# Tuning a two-helix minibinder against an mRNA interferase

The target is an mRNA interferase from a Deltaproteobacteria bacterium. All structures and binding effects here come from computation, with nothing measured in a laboratory.

Target sequence: MAGSSTAVARPRRGDVWLVALDPTVGSEIRKTRPAVIVQNDHSNRTASTTIVAPVTSRARSRLYPNEAFVRAGEGGCRLDSIVLARQIRCVDHARLVRRLGKLRPLTLAAVDRALLITLGLIDL

Starting binder, 65 residues: GLSEKEKKEIRKIIIALSFAVHEVALELSGKVADKSPKIYDKIEEIGAEAIPALLELYFEVKNEQ

Co-folded model of the target and the binder:
């Protein structure tokens, strides 16, 4: 066991990780896919779980207010993508496969806004 | 002070502005992309600072007595 995982960074807010989301139920987003770490870093350091906002490839030109755009290449995403704030999910660290990158501050600001809207803290 | 109707109208405008800032920042940075990393980074910085400031203003208006 010695040294086998000491190089693996703990999740930090704004990171993009490849996350195993299965098993799921119904309309919950599935598969192993990129997701943004959105839990605060104090909790990321101390808890066995974190909170992620999954990423999916962009299927349409219009973004809903509870989505955030990620440009192809950002955070390790290969395609223009959207962060689905409405699918935020608490996950055990065991679901975190590997770190893909980090969002730029502009993108993370848009994620924060999407979260506030999703959680009803901002009315439209 | 502001009426509740006025507060609601102002908050709606603030949020619309935050979306416009983001859209403009993305369009501008897309035009420069890798051709001018310095300008690209500056556009991104401006947008990244403006959106939280507008969200703070949203809450200042919401909490106005």
């Amino acid at each position: 066991m010695a040294g086998s995982s000491t190089a693996v960074a703990r999740p930090r807010r704004g990171d993009v990780w490849l996350v195993a989301l299965d098993p799921t139920v119904g309309s919950e987003i599935r598969k192993t896919r990129p997701a943004v770490i959105v839990q605060n870093d104090h909790s990321n350091r101390t808890a066995s779980t974190t909170i992620v906002a999954p990423v999916t490839s962009r299927a349409r030109s219009r973004l809903y207010p509870n989505e955030a755009f990620v440009r192809a290449g950002e955070g390790g995403c290969r395609l223009d993508s959207i962060v689905l704030a409405r699918q935020i999910r608490c996950v055990d660290h065991a679901r975190l496969v590997r770190r893909l990158g980090k969002l730029r501050p502009l993108t993370l600001a848009a994620v924060d806004r999407a979260l506030l809207i999703t959680l009803g803290l901002i009315d439209l | 002070g502001l009426s509740e109707k006025e507060k609601k109208e102002i908050r709606k405008i603030i949020i619309a502005l935050s979306f416009a800032v983001h859209e403009v920042a993305l369009e501008l940075s897309g035009k420069v992309a890798d051709k001018s990393p310095k300008i690209y980074d500056k556009i991104e910085e401006i947008g990244a600072e403006a959106i939280p400031a507008l969200l703070e203003l949203y809450f200042e208006v919401k909490n106005e007595q």

The binder rests two helices against the target. From helix 1, Ser18, Phe19 and His22 meet a target helix that carries Leu106, Ala110 and Arg113, while Leu26 and Ser29 reach the target's Phe69 and Arg71. Helix 2 runs along the target's Pro105, Leu106, Ala109 and Arg113, then sets its Tyr58 and Phe59 against Ile122 in the target's tail.

Each design makes one or two replacements in the running best, which is initially this starting binder.

## H22Q+Y58G

His22, in binder helix 1, touches the target's Leu106 and Ala110. Tyr58, in helix 2, lies against the target's Ile122 and hydrogen-bonds to the Asp123 backbone. Would H22Q+Y58G be expected to mature affinity?

Result: No, predicted affinity erodes sharply. Gln22 keeps only Leu106, and Gly58 has no lasting partner. Removing both rings probably uncovers nonpolar surface, and glycine may also loosen the helix, though the effects cannot be separated. The starting binder stays.

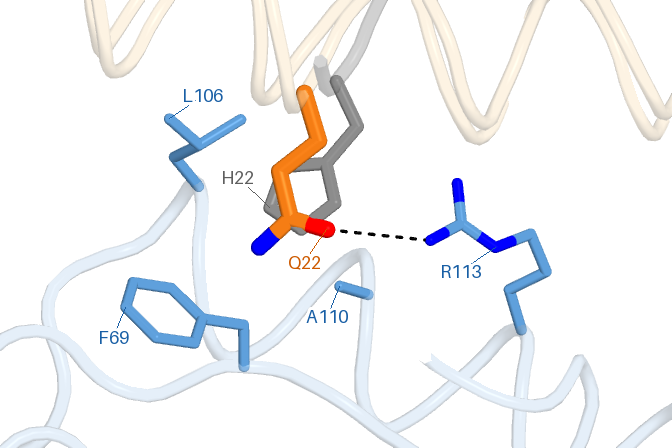
H22Q beside target residues Phe69, Leu106, Ala110 and Arg113, with the old side chain gray, the new one orange and the target's residues blue. These views use one predicted model apiece and draw its polar contacts as dashes; only those that persist from model to model count as bonds in the text.

## P52Y

Pro52, in binder helix 2, touches the target's Ala109. Does the model credit P52Y with improved recognition of the target?

Result: Yes, predicted recognition improves. Tyr52 keeps Ala109, reaches the target's Asp112 and hydrogen-bonds to it. The binder's Leu55 and Phe59 also pick up the target's Leu116. Tyrosine seems suited to a spot where a small nonpolar residue adjoins an acid, and removing proline may relax the helix. P52Y enters the running best.

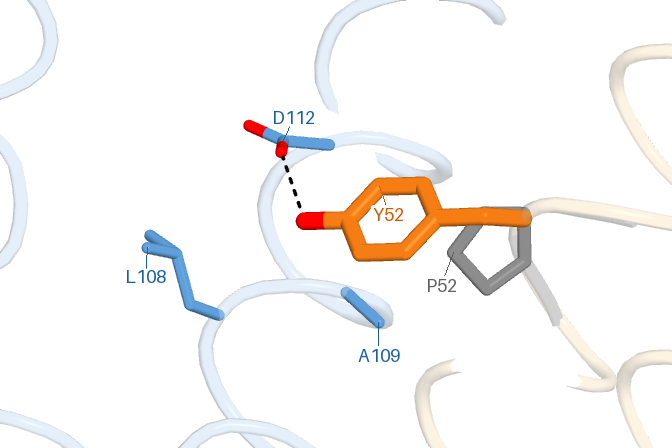
P52Y with the target's Leu108, Ala109 and Asp112.

## L26D+L55N

In helix 1, Leu26 touches the target's Phe69 and Leu106 and makes a backbone hydrogen bond with Arg71. In helix 2, Leu55 meets the target's Arg113 and Leu116. Is L26D+L55N predicted to be better, worse or a tie?

Result: A tie. Asp26 exchanges its old contacts for salt bridges to the target's Arg71 and Arg104, while Asn55 holds only Leu116. Charge pairing may offset the lost nonpolar contact. Neither replacement is kept.

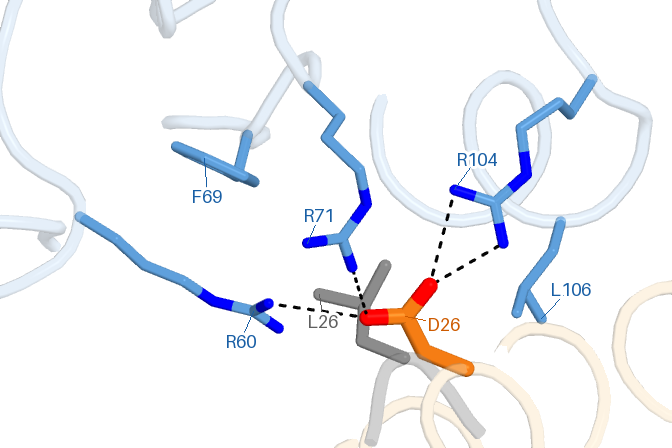
L26D with the target's Arg60, Phe69, Arg71, Arg104 and Leu106.

## K12R+I51A

Lys12 of helix 1 leans on the target's last residue, Leu124, and Ile51 of helix 2 covers the target's Ala109. Would K12R+I51A count as affinity-maturing in the model?

Result: No, computed affinity falls. Arg12 finds no stable partner, and Ala51 only grazes Ala109. Two facing alanines probably leave a gap, but either replacement could be responsible. Both are dropped.

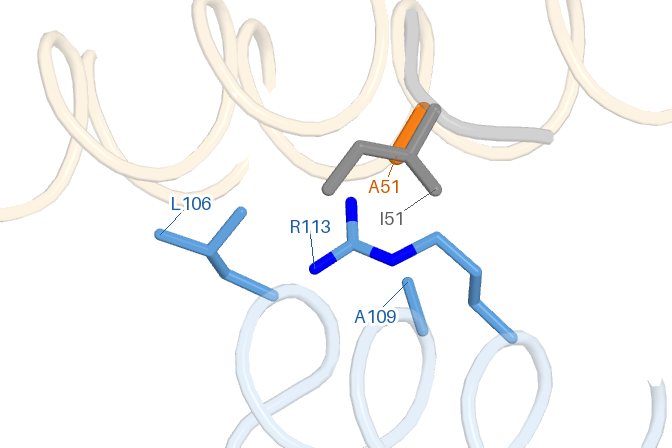
I51A with the target's Leu106, Ala109 and Arg113.

## H22Y+E44S

His22 sits against the target's Leu106 and Ala110. Across in helix 2, Glu44 touches the target's Leu106 and forms a salt bridge with Arg104. Is H22Y+E44S predicted to improve recognition?

Result: Yes, modelled recognition improves. Tyr22 retains both contacts, adds the target's Leu63 and hydrogen-bonds to the Phe69 backbone. Ser44 gives up the salt bridge but hydrogen-bonds to the Leu106 backbone. A larger ring may fill its site more fully while a short polar group satisfies the start of the target helix. The pair joins the running best and shares the credit.

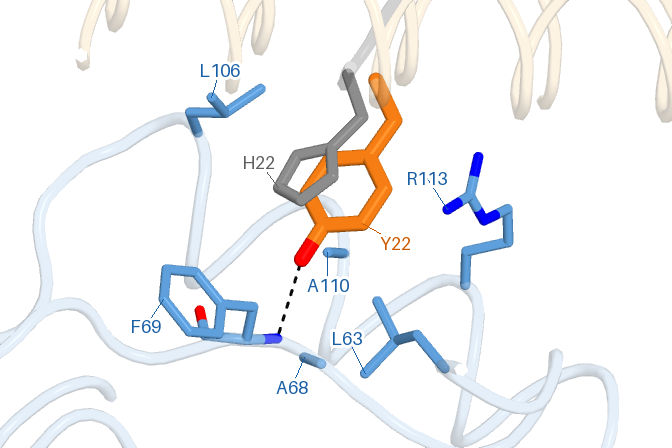
H22Y with the target's Leu63, Ala68, Phe69, Leu106, Ala110 and Arg113.

## Y22F

The binder's Tyr22 touches the target's Leu63, Leu106 and Ala110 and hydrogen-bonds to the Phe69 backbone. Phenylalanine is the same side chain without the hydroxyl. Which tag does the prediction give Y22F: better, worse or tie?

Result: Tie. Phe22 loses the hydrogen bond and Leu63, but rests against Phe69, Leu106 and Ala110. This suggests that the ring matters more than its hydroxyl. Tyr22 stays.

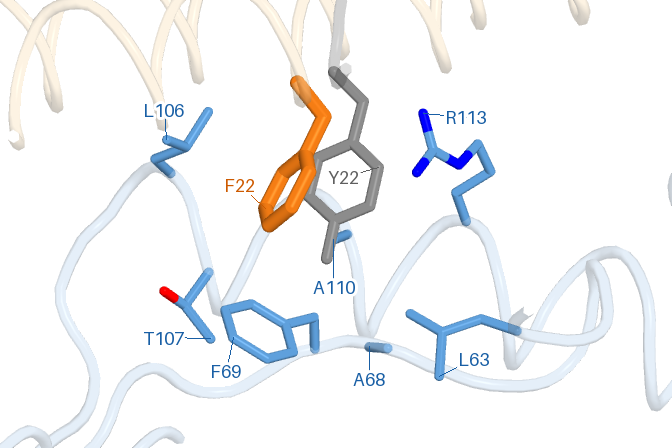
Y22F with the target's Leu63, Ala68, Phe69, Leu106, Thr107, Ala110 and Arg113.

## K12V+S18Q

Both positions are in helix 1. Lys12 now just brushes the target's Leu124, while Ser18 hydrogen-bonds to the target's Arg113 through both backbone and side chain. Should K12V+S18Q be expected to mature affinity?

Result: No, predicted affinity erodes. Val12 makes no lasting contact. Gln18 still bonds to Arg113, but the backbone bond disappears, and the binder's Leu55 loses that arginine too. The longer side chain may disturb how Arg113 sits, although K12V could contribute. The running best is unchanged.

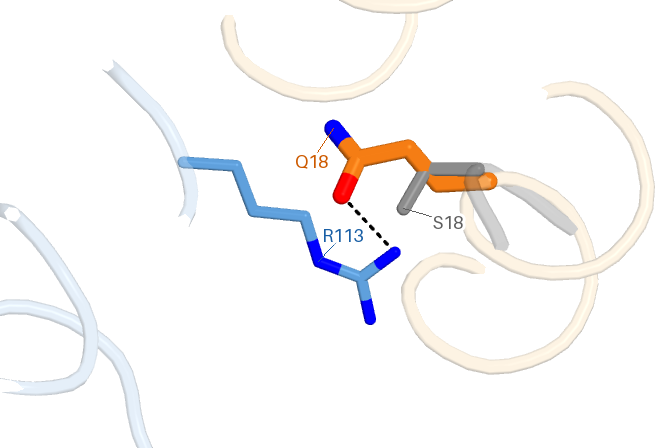
S18Q with the target's Arg113.

## I15V+S44A

Ile15, in helix 1, lightly touches the target's Ile122, Asp123 and Leu124. Ser44, in helix 2, hydrogen-bonds to the target's Leu106 backbone. Does I15V+S44A confer better modelled recognition?

Result: No, predicted recognition worsens. Val15 remains at the fringe of the tail, while Ala44 only skims the target's Arg104, Pro105 and Leu106. The missing hydroxyl is a plausible cause, since alanine cannot make that side-chain bond, but it is not tested alone. Neither replacement is carried forward.

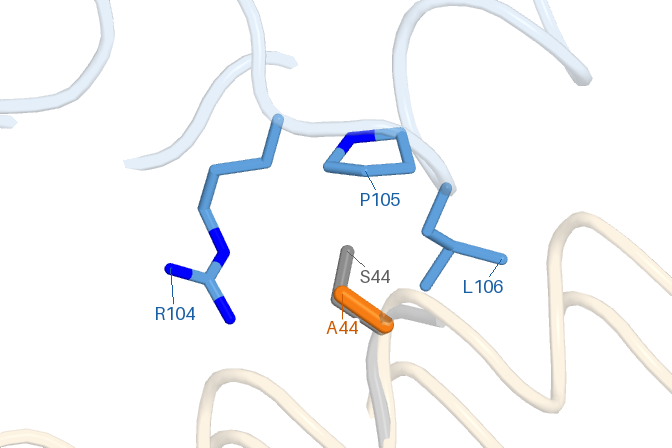
S44A with the target's Arg104, Pro105 and Leu106.

## L26Y+S44D

The binder's Leu26 touches the target's Phe69 and bonds to Arg71 through its backbone, while Ser44 engages the target's Leu106 backbone. Better, worse or tie: what is computed for L26Y+S44D?

Result: A tie. Tyr26 adds contact and a further hydrogen bond with Arg71. Asp44 preserves the Leu106 bond and forms a salt bridge with the target's Arg104. However, the binder's Tyr22 and Ser29 lose their hydrogen bonds, so gains and losses may cancel. The running best stands.

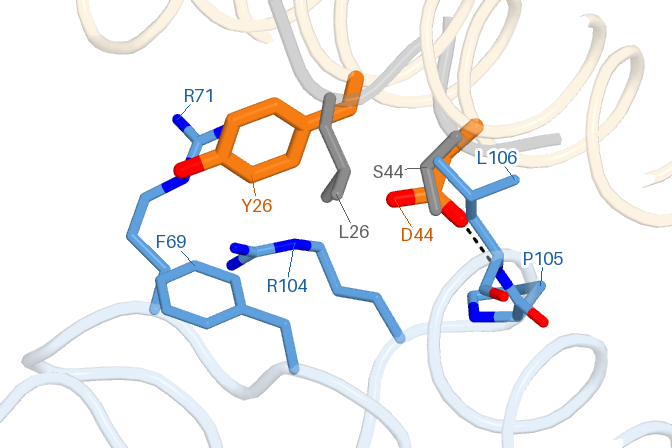
L26Y+S44D with the target's Phe69, Arg71, Arg104, Pro105 and Leu106.

## L26I+I51L

Leu26 in helix 1 meets the target's Phe69 and Arg71, and Ile51 in helix 2 meets the target's Ala109. Would exchanging these isomers, L26I+I51L, be predicted to mature affinity?

Result: No, predicted affinity stays flat. Ile26 reproduces the leucine's contacts, and Leu51 extends to the target's Ala110 and Arg113. Both sites appear to accept different branching at the same size. Neither replacement is adopted.

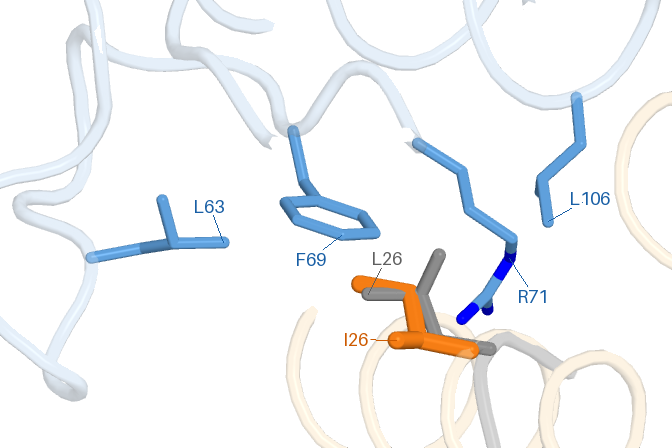
L26I with the target's Leu63, Phe69, Arg71 and Leu106.

## Y40I+A48F

In helix 2, Tyr40 lies along the target's Arg104 and Ala48 faces the target's Pro105. Is recognition expected to improve with Y40I+A48F?

Result: No, computed recognition worsens. Ile40 hardly reaches Arg104, and Phe48 finds no partner beyond Pro105. The binder's Ser29 also loses its bond to the target's Arg71. Less support for Arg104 or crowding at position 48 could each explain the decline. Both replacements are discarded.

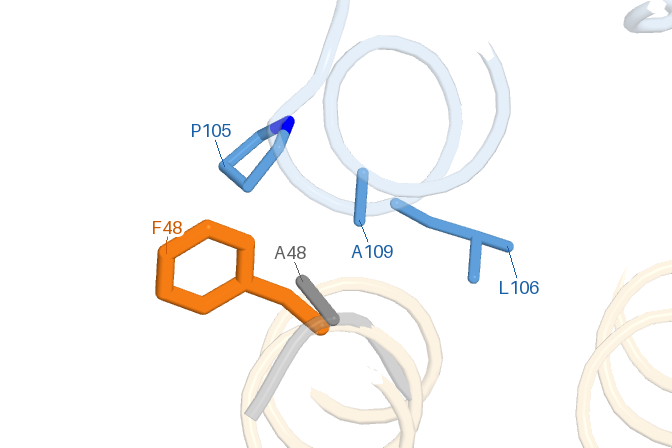
A48F with the target's Pro105, Leu106 and Ala109.

## F19N

Phe19, in helix 1, touches the target's Pro65, Arg113 and Ile117. Does the model tag F19N as better, worse or a tie?

Result: Tie. Asn19 replaces the ring's contacts with a hydrogen bond to Arg113, and the binder's Ser18 loses its backbone bond to that arginine. The contacts do not readily explain why so much can go at no evident cost. Phe19 is retained.

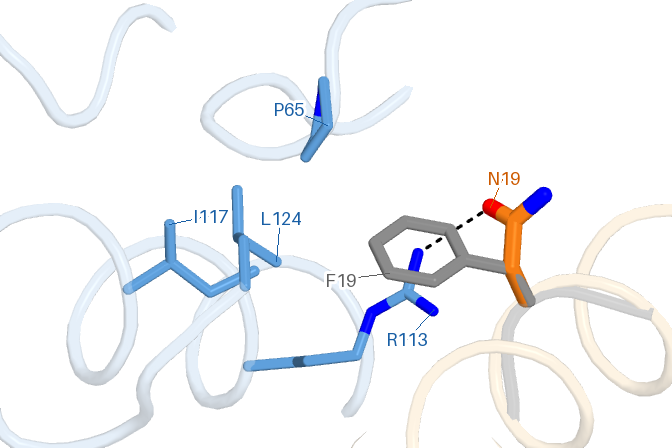
F19N with the target's Pro65, Arg113, Ile117 and Leu124.

## A25L+S44D

Ala25 in helix 1 touches the target's Leu106, whose backbone is hydrogen-bonded to Ser44 in helix 2. Would A25L+S44D be an affinity-maturing change by prediction?

Result: No, modelled affinity holds level. Leu25 only grazes Leu106. Asp44 again keeps the backbone bond and pairs with the target's Arg104, again with no net benefit. The running best stays.

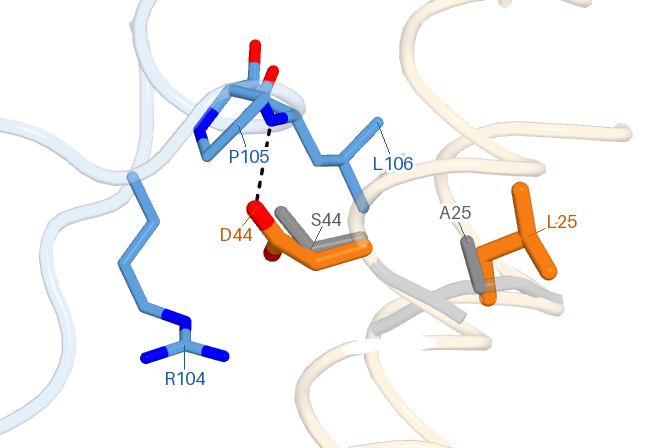
A25L+S44D with the target's Arg104, Pro105 and Leu106.

## A25L

Here the binder's Ala25, which faces the target's Leu106, is replaced while Ser44 is left in place. Does A25L alone improve predicted recognition?

Result: No; predicted recognition is unaffected. Despite its size, Leu25 makes only glancing contact with Leu106. Since A25L is neutral alone, the previous tie suggests that aspartate and serine serve about equally at position 44. Ala25 remains.

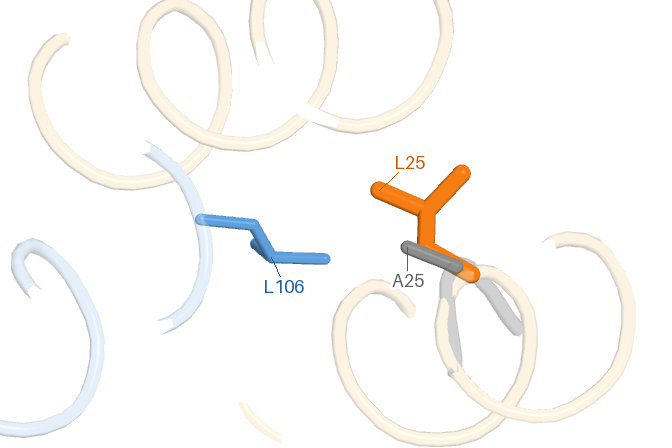
A25L with the target's Leu106.

## S18E+Y58H

Ser18 in helix 1 hydrogen-bonds to the target's Arg113. Tyr58 in helix 2 touches the target's Ile122 and bonds to the Asp123 backbone. Should S18E+Y58H be tagged better, worse or tie in the prediction?

Result: Worse. Glu18 forms a salt bridge with Arg113 in place of serine's bonds, and His58 keeps Ile122 but loses Asp123. Both designs that lengthen position 18 decline, as do both that replace Tyr58. Serine and tyrosine therefore look preferable, though neither position is tested alone. The pair is dropped.

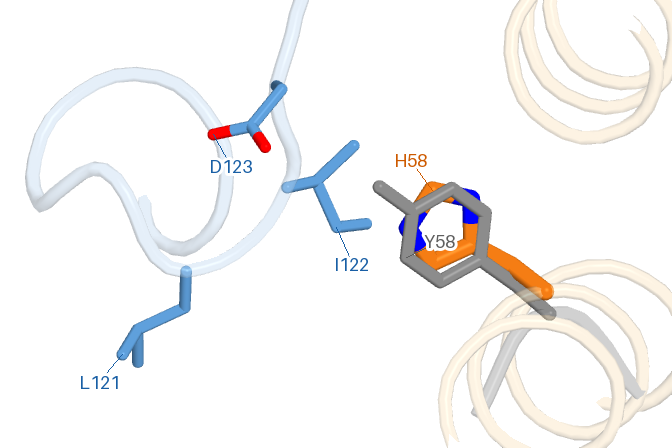
Y58H with the target's Leu121, Ile122 and Asp123.

## F19T+Y52K

Phe19 in helix 1 meets the target's Pro65, Arg113 and Ile117. Tyr52 in helix 2 covers the target's Ala109 and hydrogen-bonds to Asp112. Is F19T+Y52K expected to mature affinity?

Result: No, computed affinity erodes. Thr19 hydrogen-bonds to Arg113, much as Asn19 does, while Lys52 settles on no partner despite the nearby acid. Because F19N ties and P52Y helps on its own, losing Tyr52 is the likelier cause. The running best is unchanged.

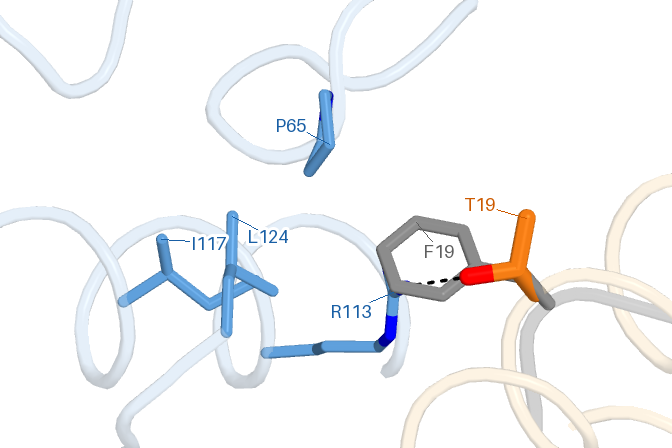
F19T with the target's Pro65, Arg113, Ile117 and Leu124.

## I15M+S29E

In helix 1, Ile15 skims the target's Ile122, Asp123 and Leu124, and Ser29 hydrogen-bonds to the target's Arg71. Does I15M+S29E confer improved recognition in the model?

Result: Yes, predicted recognition improves. Met15 nestles against the target's Arg113, Ile122 and Leu124, while Glu29 forms salt bridges with Arg71 and Arg104. Methionine's flexible length probably spans a gap that isoleucine and valine cannot, and glutamate complements the two arginines. Their separate shares are unknown, and both enter the running best.

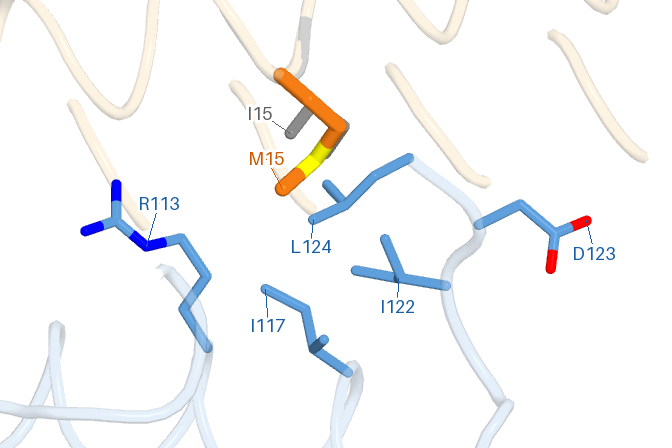
I15M with the target's Arg113, Ile117, Ile122, Asp123 and Leu124.

## E27Y

Glu27, in helix 1, makes faint contact with the target's Arg60. Is the predicted tag for E27Y better, worse or tie?

Result: Tie. Tyr27 holds no target residue consistently, so this position probably lies too far out to matter much. Glu27 stays.

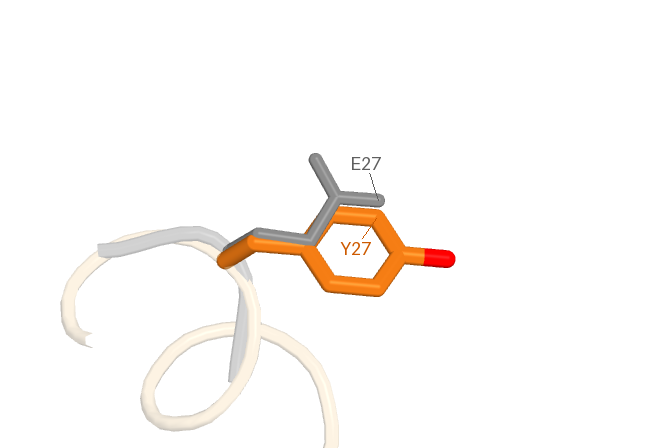
E27Y, with no target residue near enough to be drawn.

## Y22N+E23S

The binder's Tyr22 now touches the target's Leu63, Leu106, Ala110 and Arg113 and bonds to the Phe69 backbone. Its neighbor Glu23 forms a salt bridge with the target's Arg60. Would Y22N+E23S be predicted to mature affinity?

Result: No, predicted affinity erodes. Asn22 makes only a hydrogen bond to Arg113, and Ser23 loses hold of the target. Together with the glutamine and phenylalanine designs, this points to a need for a ring at position 22, though the lost salt bridge may also count. Neither replacement is kept.

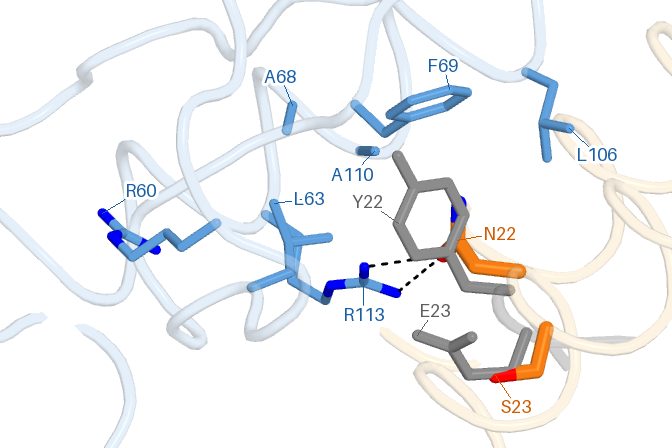
Y22N+E23S with the target's Arg60, Leu63, Ala68, Phe69, Leu106, Ala110 and Arg113.

## The overall best design

The best design carries I15M+H22Y+S29E+E44S+P52Y. It is predicted to bind far better than the starting binder, and its interface is modelled with confidence.

Final sequence: GLSEKEKKEIRKIIMALSFAVYEVALELEGKVADKSPKIYDKISEIGAEAIYALLELYFEVKNEQ

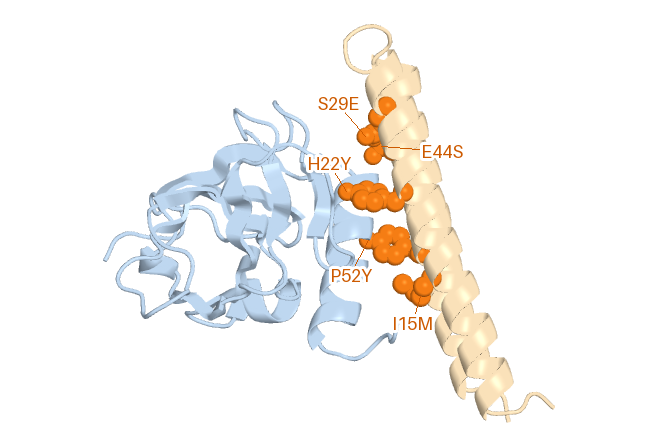
The whole final complex, with the target pale blue, the binder pale orange and the side chains that differ from the start as orange spheres.

## What this target wants from a binder

The predictions favor aromatic rings along the target helix that runs from Pro105 to Ile117. Tyrosine at binder position 52, against the target's Ala109 and Asp112, is the one gain shown in isolation. Position 22 takes tyrosine or phenylalanine over the target's Leu106 and Ala110.

Evidence from paired replacements favors serine or aspartate at binder position 44 to bond with the target's Leu106 backbone, serine at 18 beside the target's Arg113, and isoleucine or leucine at 51. It also favors methionine at 15 and tyrosine at 58 against the target's tail, and glutamate at 29 facing the target's Arg71 and Arg104.

Binder positions 19, 25, 26 and 27 appear more tolerant. The predictions argue against amides at 22, longer side chains at 18, alanine at 44 or 51, and giving up Tyr52 or Tyr58, with more tentative warnings about bulk at 48 and replacing Lys12, Glu23 or Tyr40. An added salt bridge does not guarantee a predicted gain, so it is best sought while the rings and backbone hydrogen bonds stay in place.